# Substitutions in a minibinder against a *Streptomyces cellostaticus* barrel-like protein

A loop aspartate is the only charged residue at a site otherwise made of hydrophobic side chains, small polar residues and glycines. The site belongs to the allene oxide cyclase barrel-like domain-containing protein of *Streptomyces cellostaticus*, and the binder is a 66-residue helical miniprotein. All structures and binding effects come from evaluating computer-modelled interfaces, and none is measured.

Target sequence: MAGNTASAHAADHHGRHVHINANFAATVVVDPDSLTCGGFDVTAQGTATGSPIGAKGTWQDQETACTLPLPGHYDINGTAIIGARDGDQISLGYHLTAPLTDGTTVYPSGTFWIKGGTGEYAHASGGGTMNAVVNLLDTAHVSATLDGSIS

Starting binder: DILDILEEAIEKLPEDKAEIVEDVMEEYREAKEKDSEEAKQLLAQIVMLLSAFGSGDPDVVLKLAA

Folding the sequences together gives this model.
Amino acid sequence: MAGNTASAHAADHHGRHVHINANFAATVVVDPDSLTCGGFDVTAQGTATGSPIGAKGTWQDQETACTLPLPGHYDINGTAIIGARDGDQISLGYHLTAPLTDGTTVYPSGTFWIKGGTGEYAHASGGGTMNAVVNLLDTAHVSATLDGSIS
Amino acid sequence: DILDILEEAIEKLPEDKAEIVEDVMEEYREAKEKDSEEAKQLLAQIVMLLSAFGSGDPDVVLKLAA
């Protein structure tokens, strides 16, 4: 009898994979009075695609970034809203760092955590890793990848 | 003065780095003269480049806050 199907399915309550690629344009301004570490306020808008959101998703973010010494690096804290293809949204926070390597390309990396969202994501949780590539000479074309889980 | 602060920081850079920042400075001077909204973004770009080339020295940001 397939009566034990419920027991097997009880063990299947685990998170879904997050694998999202985002491409966005950032607007950066200097704001020495910004909250914690000061220095730069950033807003960004663009596109996102991948699991679980599907194709033709959207990316919006707000962050603050500063430079800290010893060793010199960017310390980046922000929040983002990812719009899925069906219009439901994932809300997340992130904390990234990037070494200052005496060059014009910066490679932020760190973690994100899911704060919730709307619709099917209203009570979502989870998180993972986030990596980005920023050309300081062209902040209109930033790319980022999120890898992790959502439940 | 913002321009004096930035020019002083650029003078401390090696020639190749200074040329990169000076190209953006030219755009910044033009945007600033026109009172263009782009000036704020160009300023941020200059300060980010100076930070990258200065190994994270916060001196420019502190001088701008004063």
């Amino acid at each position: 009898m397939a009566g034990n199907t419920a027991s097997a399915h009880a063990a299947d309550h685990h998170g879904r994979h997050v694998h999202i690629n985002a491409n966005f344009a950032a607007t950066v301004v200097v704001d020495p009075d910004s909250l914690t570490c000061g220095g730069f306020d950033v807003t960004a808008q663009g596109t996102a695609t991948g699991s679980p959101i599907g194709a033709k998703g959207t990316w919006q973010d707000q962050e603050t970034a500063c430079t800290l010494p010893l060793p010199g690096h960017y310390d980046i804290n922000g929040t983002a809203i990812i719009g899925a293809r069906d219009g439901d949204q994932i809300s997340l926070g992130y904390h990234l760092t990037a070494p200052l390597t005496d060059g014009t390309t910066v490679y932020p990396s760190g973690t994100f955590w899911i704060k919730g969202g709307t619709g099917e994501y209203a009570h979502a949780s989870g998180g993972g890793t986030m990596n980005a590539v920023v050309n300081l000479l062209d902040t209109a074309h930033v790319s980022a990848t999120l890898d992790g889980s959502i439940s | 003065d913002i321009l004096d602060i930035l020019e002083e920081a650029i003078e401390k850079l090696p020639e190749d780095k200074a040329e990169i920042v000076e190209d953006v400075m030219e755009e910044y001077r033009e945007a600033k003269e026109k009172d263009s909204e782009e000036a704020k973004q160009l300023l941020a770009q200059i300060v980010m480049l100076l930070s990258a080339f200065g190994s994270g020295d916060p001196d420019v940001v502190l001088k701008l806050a004063a």

In the starting model, binder helix 3 lies across the target's Val28, Val30, Phe40, Leu136 and Leu137 and reaches the loop carrying Asp102. Each step modifies the best design so far, called the reference, and is compared with it. Substitutions are always in the binder.

## Step 1: p.Glu8Lys

This substitution reverses the charge of Glu8, a helix 1 residue with no steady target contact. The variant looks like neither a better nor a worse binder in the prediction and is not kept. Lys8 also stays clear of the target, which probably explains the indifference. Elsewhere, binder Ala52 gains a main-chain hydrogen bond with the backbone of target Asp102.

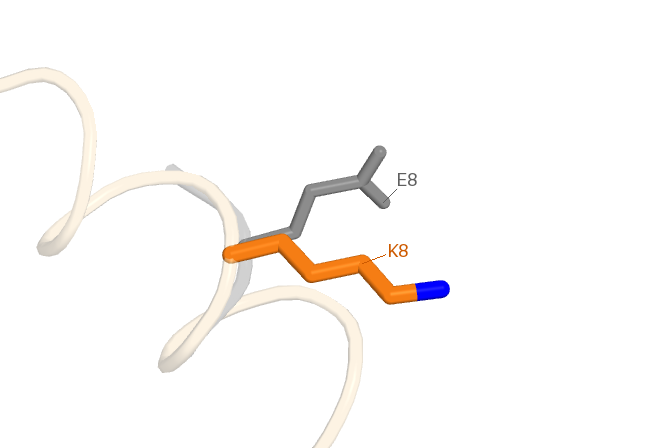
Close-up of p.Glu8Lys, with the old side chain gray and the new one orange; target residues, blue in other close-ups, are too distant to be drawn. Each close-up shows one of several predicted models, with close polar atoms joined by dashes; a bond that most other predictions lack is treated as absent in the text.

## Step 2: p.Leu62Phe

Leu62, in helix 4, has no consistent partner on the target. An aromatic ring here leaves the design an equally good predicted binder, so the reference stands. Phe62 rests against target Cys37 and the Ala52 backbone bond appears again, but these additions seem too small to matter.

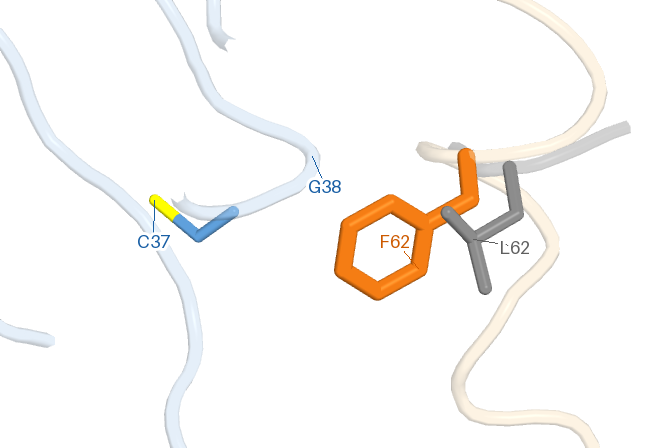
Position 62 in p.Leu62Phe, beside target Cys37 and Gly38.

## Step 3: p.Leu43Ile, p.Leu49Val, p.Ala52Val and p.Ser55Tyr

In helix 3, Leu43 grazes target Val30, Leu49 sits against Leu136 and Leu137, and Ala52 lightly meets Tyr74, Leu136 and the Asp102 loop. Ser55, in the following binder loop, skims Gly72 and Leu100. The combined variant is a far weaker predicted hit and is discarded.

It has no reliable modelled position on the target. Beta-branched residues may strain helix 3, and Val49 may fall short of the target leucines, but no single cause can be separated.

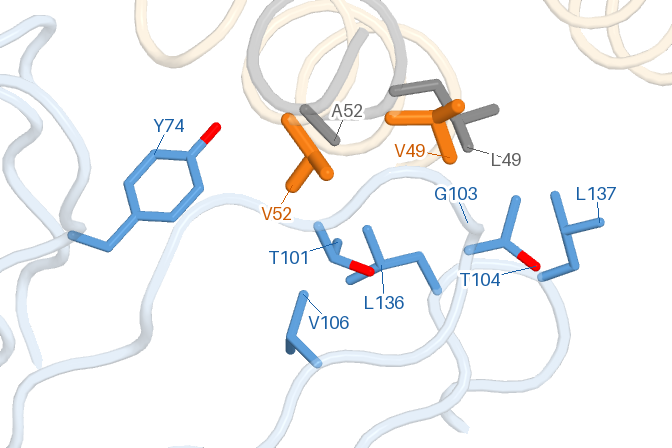
Substitutions p.Ala52Val and p.Leu49Val, with target residues including Tyr74, Gly103, Leu136 and Leu137.

## Step 4: p.Glu27Lys

Glu27 lies in helix 2 and does not steadily touch the target. The variant's computed binding parallels the reference, which is retained. Lys27 finds no partner either, suggesting that charge matters little this far from the interface.

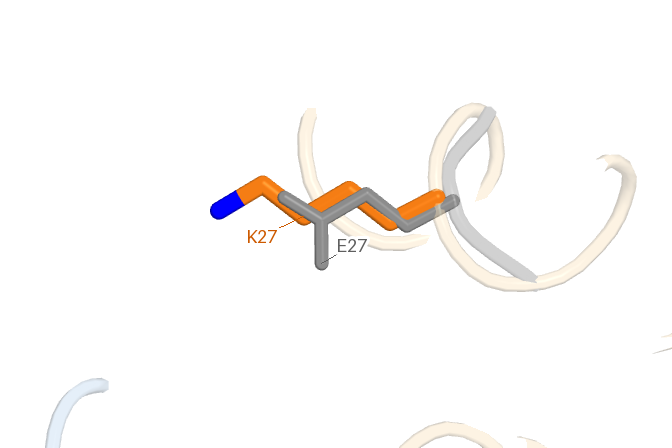
Position 27 in p.Glu27Lys, with no target residue near enough to be drawn.

## Step 5: p.Phe53Asn

Phe53, in helix 3, lays its ring against target Asp102, Gly103 and Thr104. For predicted binding, asparagine here is strongly detrimental and is rejected. The model can no longer place the binder with confidence. Glycine leaves the target's backbone accessible to a flat ring, and a short amide probably cannot cover the same surface.

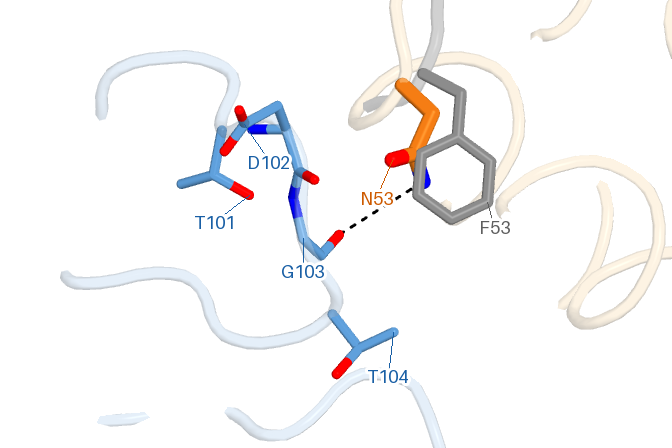
Substitution p.Phe53Asn beside the target segment from Thr101 to Thr104.

## Step 6: p.Lys40Val, p.Leu49Ala, p.Leu64Gly and p.Ala65Ile

In helix 3, Lys40 brushes target Val28 and Val29, while Leu49 contacts Leu136 and Leu137. In helix 4, Leu64 grazes Val30 and Ala65 meets Pro32. The variant is expected to lose much of its affinity and is dropped.

No dependable complex emerges. Ala49 removes hydrophobic surface and Gly64 could loosen helix 4, although neither is tested alone.

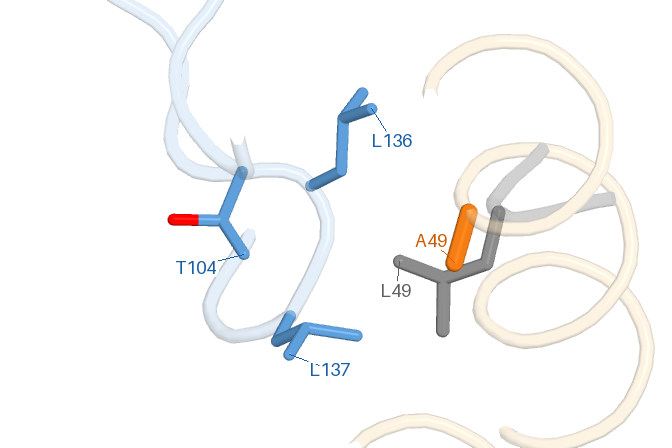
Substitution p.Leu49Ala near target Thr104, Leu136 and Leu137.

## Step 7: p.Ala52Ser

Ala52, in helix 3, makes only glancing contact with target Tyr74, Leu100, Asp102, Gly103 and Leu136. The serine variant looks like a better binder in the model and becomes the reference. Ser52 hydrogen-bonds to the backbone of Gly103. Its hydroxyl apparently satisfies a polar group on the loop while adding little bulk.

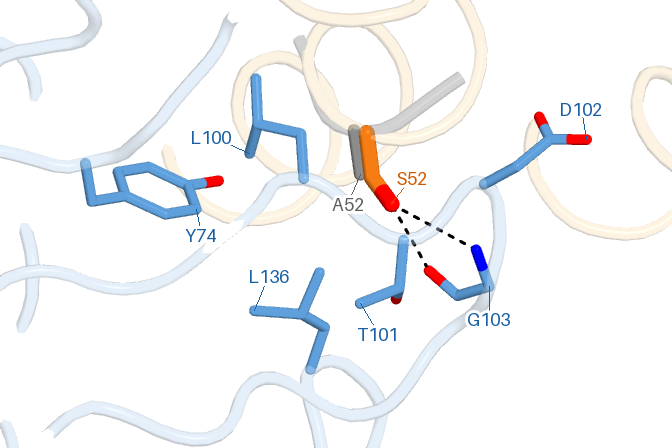
Substitution p.Ala52Ser among target Tyr74, Leu136 and the segment from Leu100 to Gly103.

## Step 8: p.Gln41Lys, p.Leu49Phe, p.Ser51Asp and p.Gly56Asp

Along helix 3, Gln41 contacts target Thr27, Leu49 contacts Leu136 and Leu137, and Ser51 lightly touches Thr67, Tyr74 and Leu100. Gly56, in a binder loop, skirts Gly72 and Leu100. These substitutions leave a far weaker predicted binder and are not adopted.

The binding arrangement becomes uncertain. Burying Asp51 in uncharged surroundings could be costly, as could crowding by Phe49, but their contributions are unresolved.

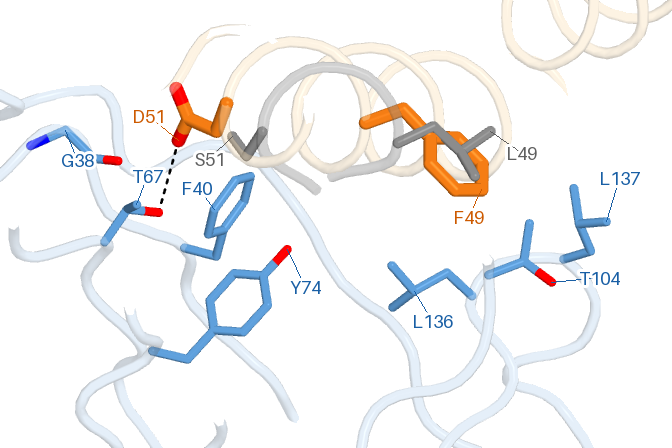
Substitutions p.Leu49Phe and p.Ser51Asp, with target residues including Phe40, Thr67, Tyr74, Leu136 and Leu137.

## Step 9: p.Lys17Glu

Lys17 reaches from helix 2 to lie against target Asp102 and form a salt bridge. With glutamate, the binder is a weaker predicted hit, so lysine stays. Glu17 puts a negative charge close to Asp102, probably turning an attraction into a repulsion.

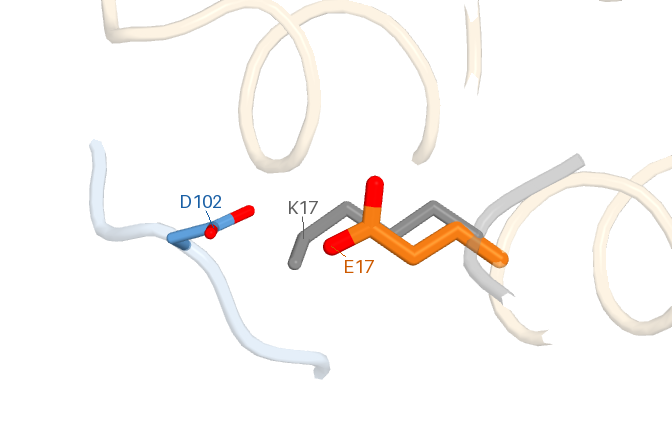
Substitution p.Lys17Glu opposite target Asp102.

## Step 10: p.Ala65Ser

Ala65, at the end of helix 4, only just reaches target Pro32 in the current reference. The variant's modelled binding matches the reference, and the change is not kept. Ser65 sits more closely against Pro32, but this peripheral contact seems to accept either small residue.

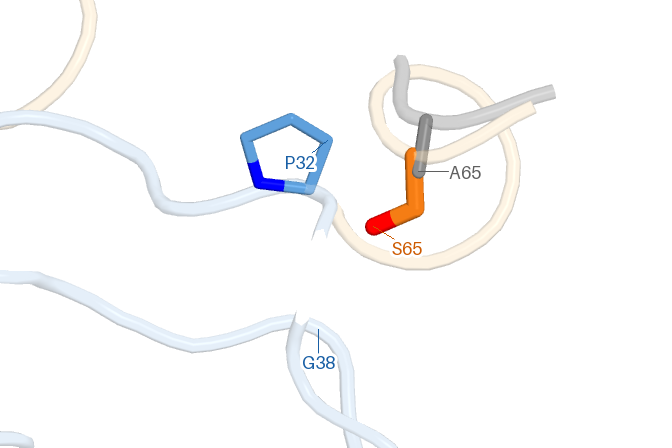
Substitution p.Ala65Ser near target Pro32 and Gly38.

## Step 11: p.Lys17Arg, p.Gln41His, p.Val47Leu and p.Leu49Glu

Lys17 pairs with target Asp102. On helix 3, Gln41 meets Thr27, Val47 meets Val30 and Phe40, and Leu49 meets Leu136 and Leu137. As far as predicted binding goes, the set is strongly detrimental and is abandoned.

The binder adopts a different pose. Arg17 has no steady contact, His41 moves to Gly72 and Leu100, Leu47 lies against Thr104, Leu136 and Leu137, and Glu49 merely grazes Phe40. A carboxylate facing the target leucines could disfavor the original pose, though the other changes may contribute.

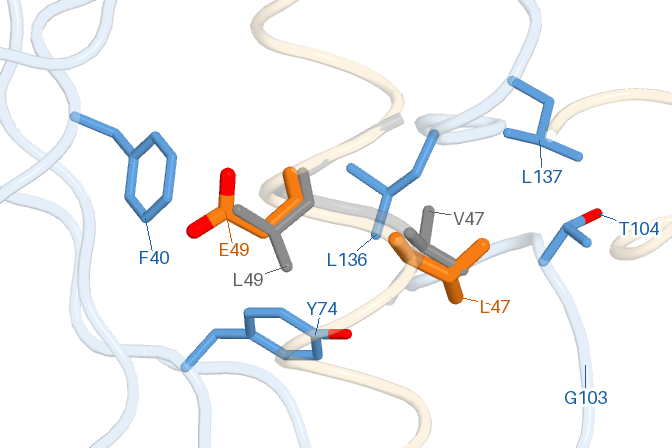
Substitutions p.Val47Leu and p.Leu49Glu, with the old binder laid onto the new pose, near target Phe40, Tyr74, Thr104, Leu136 and Leu137.

## Step 12: p.Phe53Tyr

This substitution adds a hydroxyl to the ring that covers target Asp102, Gly103 and Thr104. The variant is predicted to gain affinity and becomes the reference.

Tyr53 stays against Asp102 and Gly103 and hydrogen-bonds to the Gly103 backbone. Unlike asparagine, tyrosine offers a polar group while preserving the ring, which probably explains their different outcomes. Elsewhere, binder Gln41 trades its Thr27 contact for hydrogen bonds to Thr139 and the Val28 backbone, and Ser51 settles against Thr67. Leu43 loses contact with Val30, and Gln45 loses its bond to the Leu136 backbone.

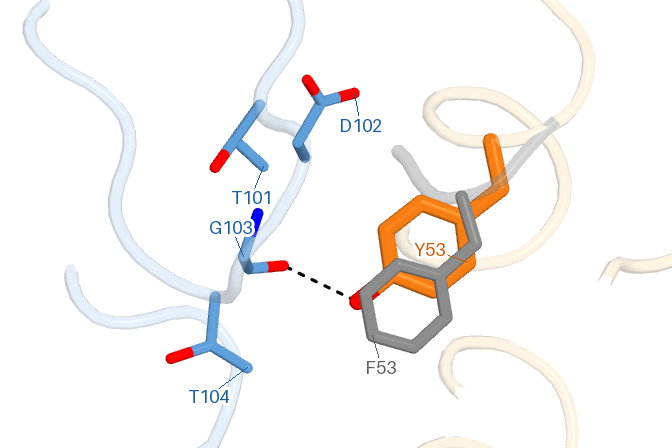
Substitution p.Phe53Tyr alongside target Thr101, Asp102, Gly103 and Thr104.

## Step 13: p.Ala44Arg

Ala44, in helix 3, fits against Val28 and Val29 on a target strand. The arginine variant looks like a far worse binder by computation and is set aside. It yields no trustworthy docked structure, probably because a long, charged side chain cannot fit where the helix approaches the strand so closely.

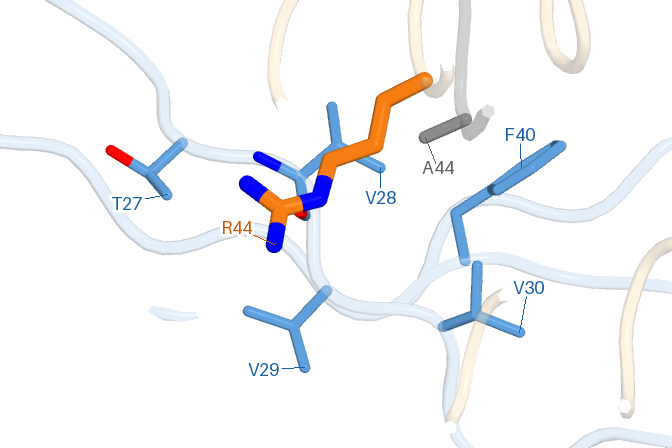
Substitution p.Ala44Arg facing target Phe40 and the strand from Thr27 to Val30.

## Step 14: p.Asp35Gly, p.Gln41Thr, p.Ser51Ile and p.Leu62Phe

Asp35, in a binder loop, and Leu62, in helix 4, have no steady target contacts. In helix 3, Gln41 hydrogen-bonds to Thr139 and the Val28 backbone, and Ser51 touches Thr67. Together the substitutions leave a stronger predicted binder, and all are carried into the new reference.

Ile51 nestles against target Phe40 and Leu100, and Phe62 against Gly38 and Leu68. Gly35 remains away from the target, while Thr41 only brushes Thr27 to Val29. Binder Ile20, Leu43 and Ala44 gain contacts with Leu137, Val30 and Phe40, respectively. Lys17 no longer rests on Asp102, Val47 leaves Val30, and Ser52 loses a hydrogen bond to Tyr74.

Greater hydrophobic burial plausibly outweighs the lost polar bonds. No substitution can take sole credit, and p.Leu62Phe alone was neutral in the starting design.

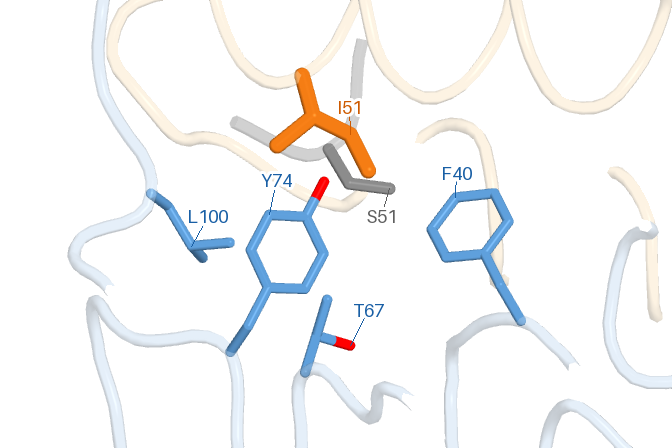
Substitution p.Ser51Ile among target Phe40, Thr67, Tyr74 and Leu100.

## Step 15: p.Ser52Gly

Ser52 now hydrogen-bonds to the backbone of target Thr101 and Gly103, and its own main chain bonds with that of Asp102. With glycine, the binder is a far weaker predicted hit, so serine remains.

Gly52 only skims Leu100, Thr101 and Asp102. Binder Tyr53 shifts its hydrogen bond from Thr104 to the Gly103 backbone and meets Asp102, and Lys40 reaches Val29, but Leu43 and Pro58 lose Val30 and Thr67. The missing hydroxyl is a likely cause, perhaps compounded by glycine's flexibility in a helix.

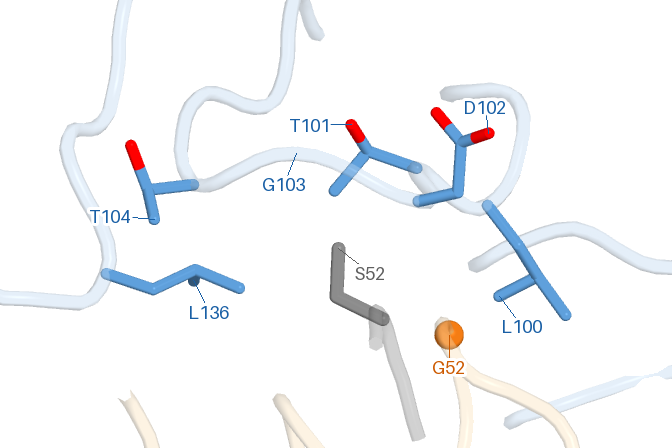
Substitution p.Ser52Gly beside target Leu136 and the segment from Leu100 to Thr104.

## Step 16: p.Val61Ile

Val61, in helix 4, lies against target Gly38 and forms a hydrogen bond to Ser34 through its backbone. The variant's predicted binding underperforms the reference, and valine is retained.

Ile61 holds no steady contact. Although binder Ile51 gains Thr67, Leu43, Pro58 and Phe62 lose Val30, Thr67 and Leu68, respectively. The extra carbon may push helix 4 away from a close fit.

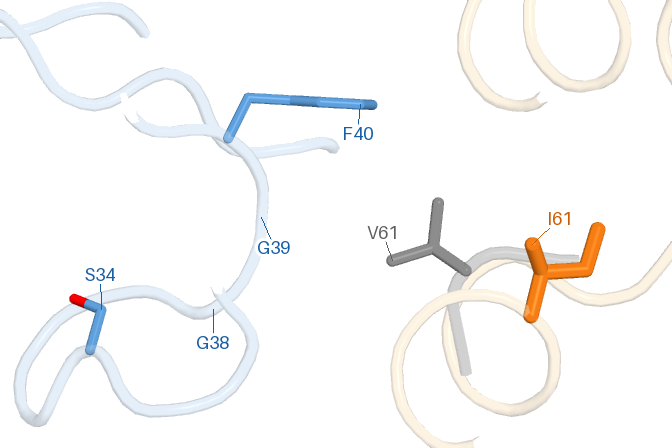
Substitution p.Val61Ile near target Ser34, Gly38, Gly39 and Phe40.

## Final design

The best design is that of step 14, carrying p.Asp35Gly, p.Gln41Thr, p.Ser51Ile, p.Ala52Ser, p.Phe53Tyr and p.Leu62Phe. It is predicted to bind far better than the start, with a confidently modelled interface.

Final binder: DILDILEEAIEKLPEDKAEIVEDVMEEYREAKEKGSEEAKTLLAQIVMLLISYGSGDPDVVFKLAA

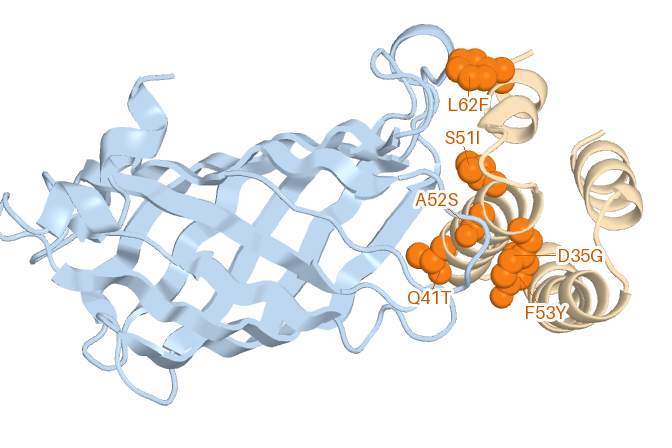
The final complex, with the target pale blue, the binder pale orange and side chains that differ from the start as orange spheres.

## What the predictions favor

The predictions favor a hydrophobic face on binder helix 3. Small Ala44 fits against target Val28 and Val29, while Val47, Met48 and Ile51 gather around Phe40, and Met48 and Leu49 cover the Leu136 and Leu137 patch. Gln45 adds a hydrogen bond to the Leu136 backbone. Every variant replacing Leu49 fares far worse, although always alongside other substitutions.

At the target's Asp102 loop, the models prefer a small hydroxyl-bearing residue at binder position 52 and an aromatic ring at 53, with tyrosine ahead of phenylalanine. Helix 4 extends the interface through Pro58, Val61 and Phe62, with valine preferred over isoleucine at 61. Positions 8 and 27 tolerate charge reversal, and 65 accepts alanine or serine.

The changes to avoid are a bulky charged residue at 44, glycine at 52, loss of the ring at 53 and a negative charge at 17 near Asp102. More tentatively, the predictions also disfavor acidic side chains at 49 and 51, where the binder meets hydrophobic target surface.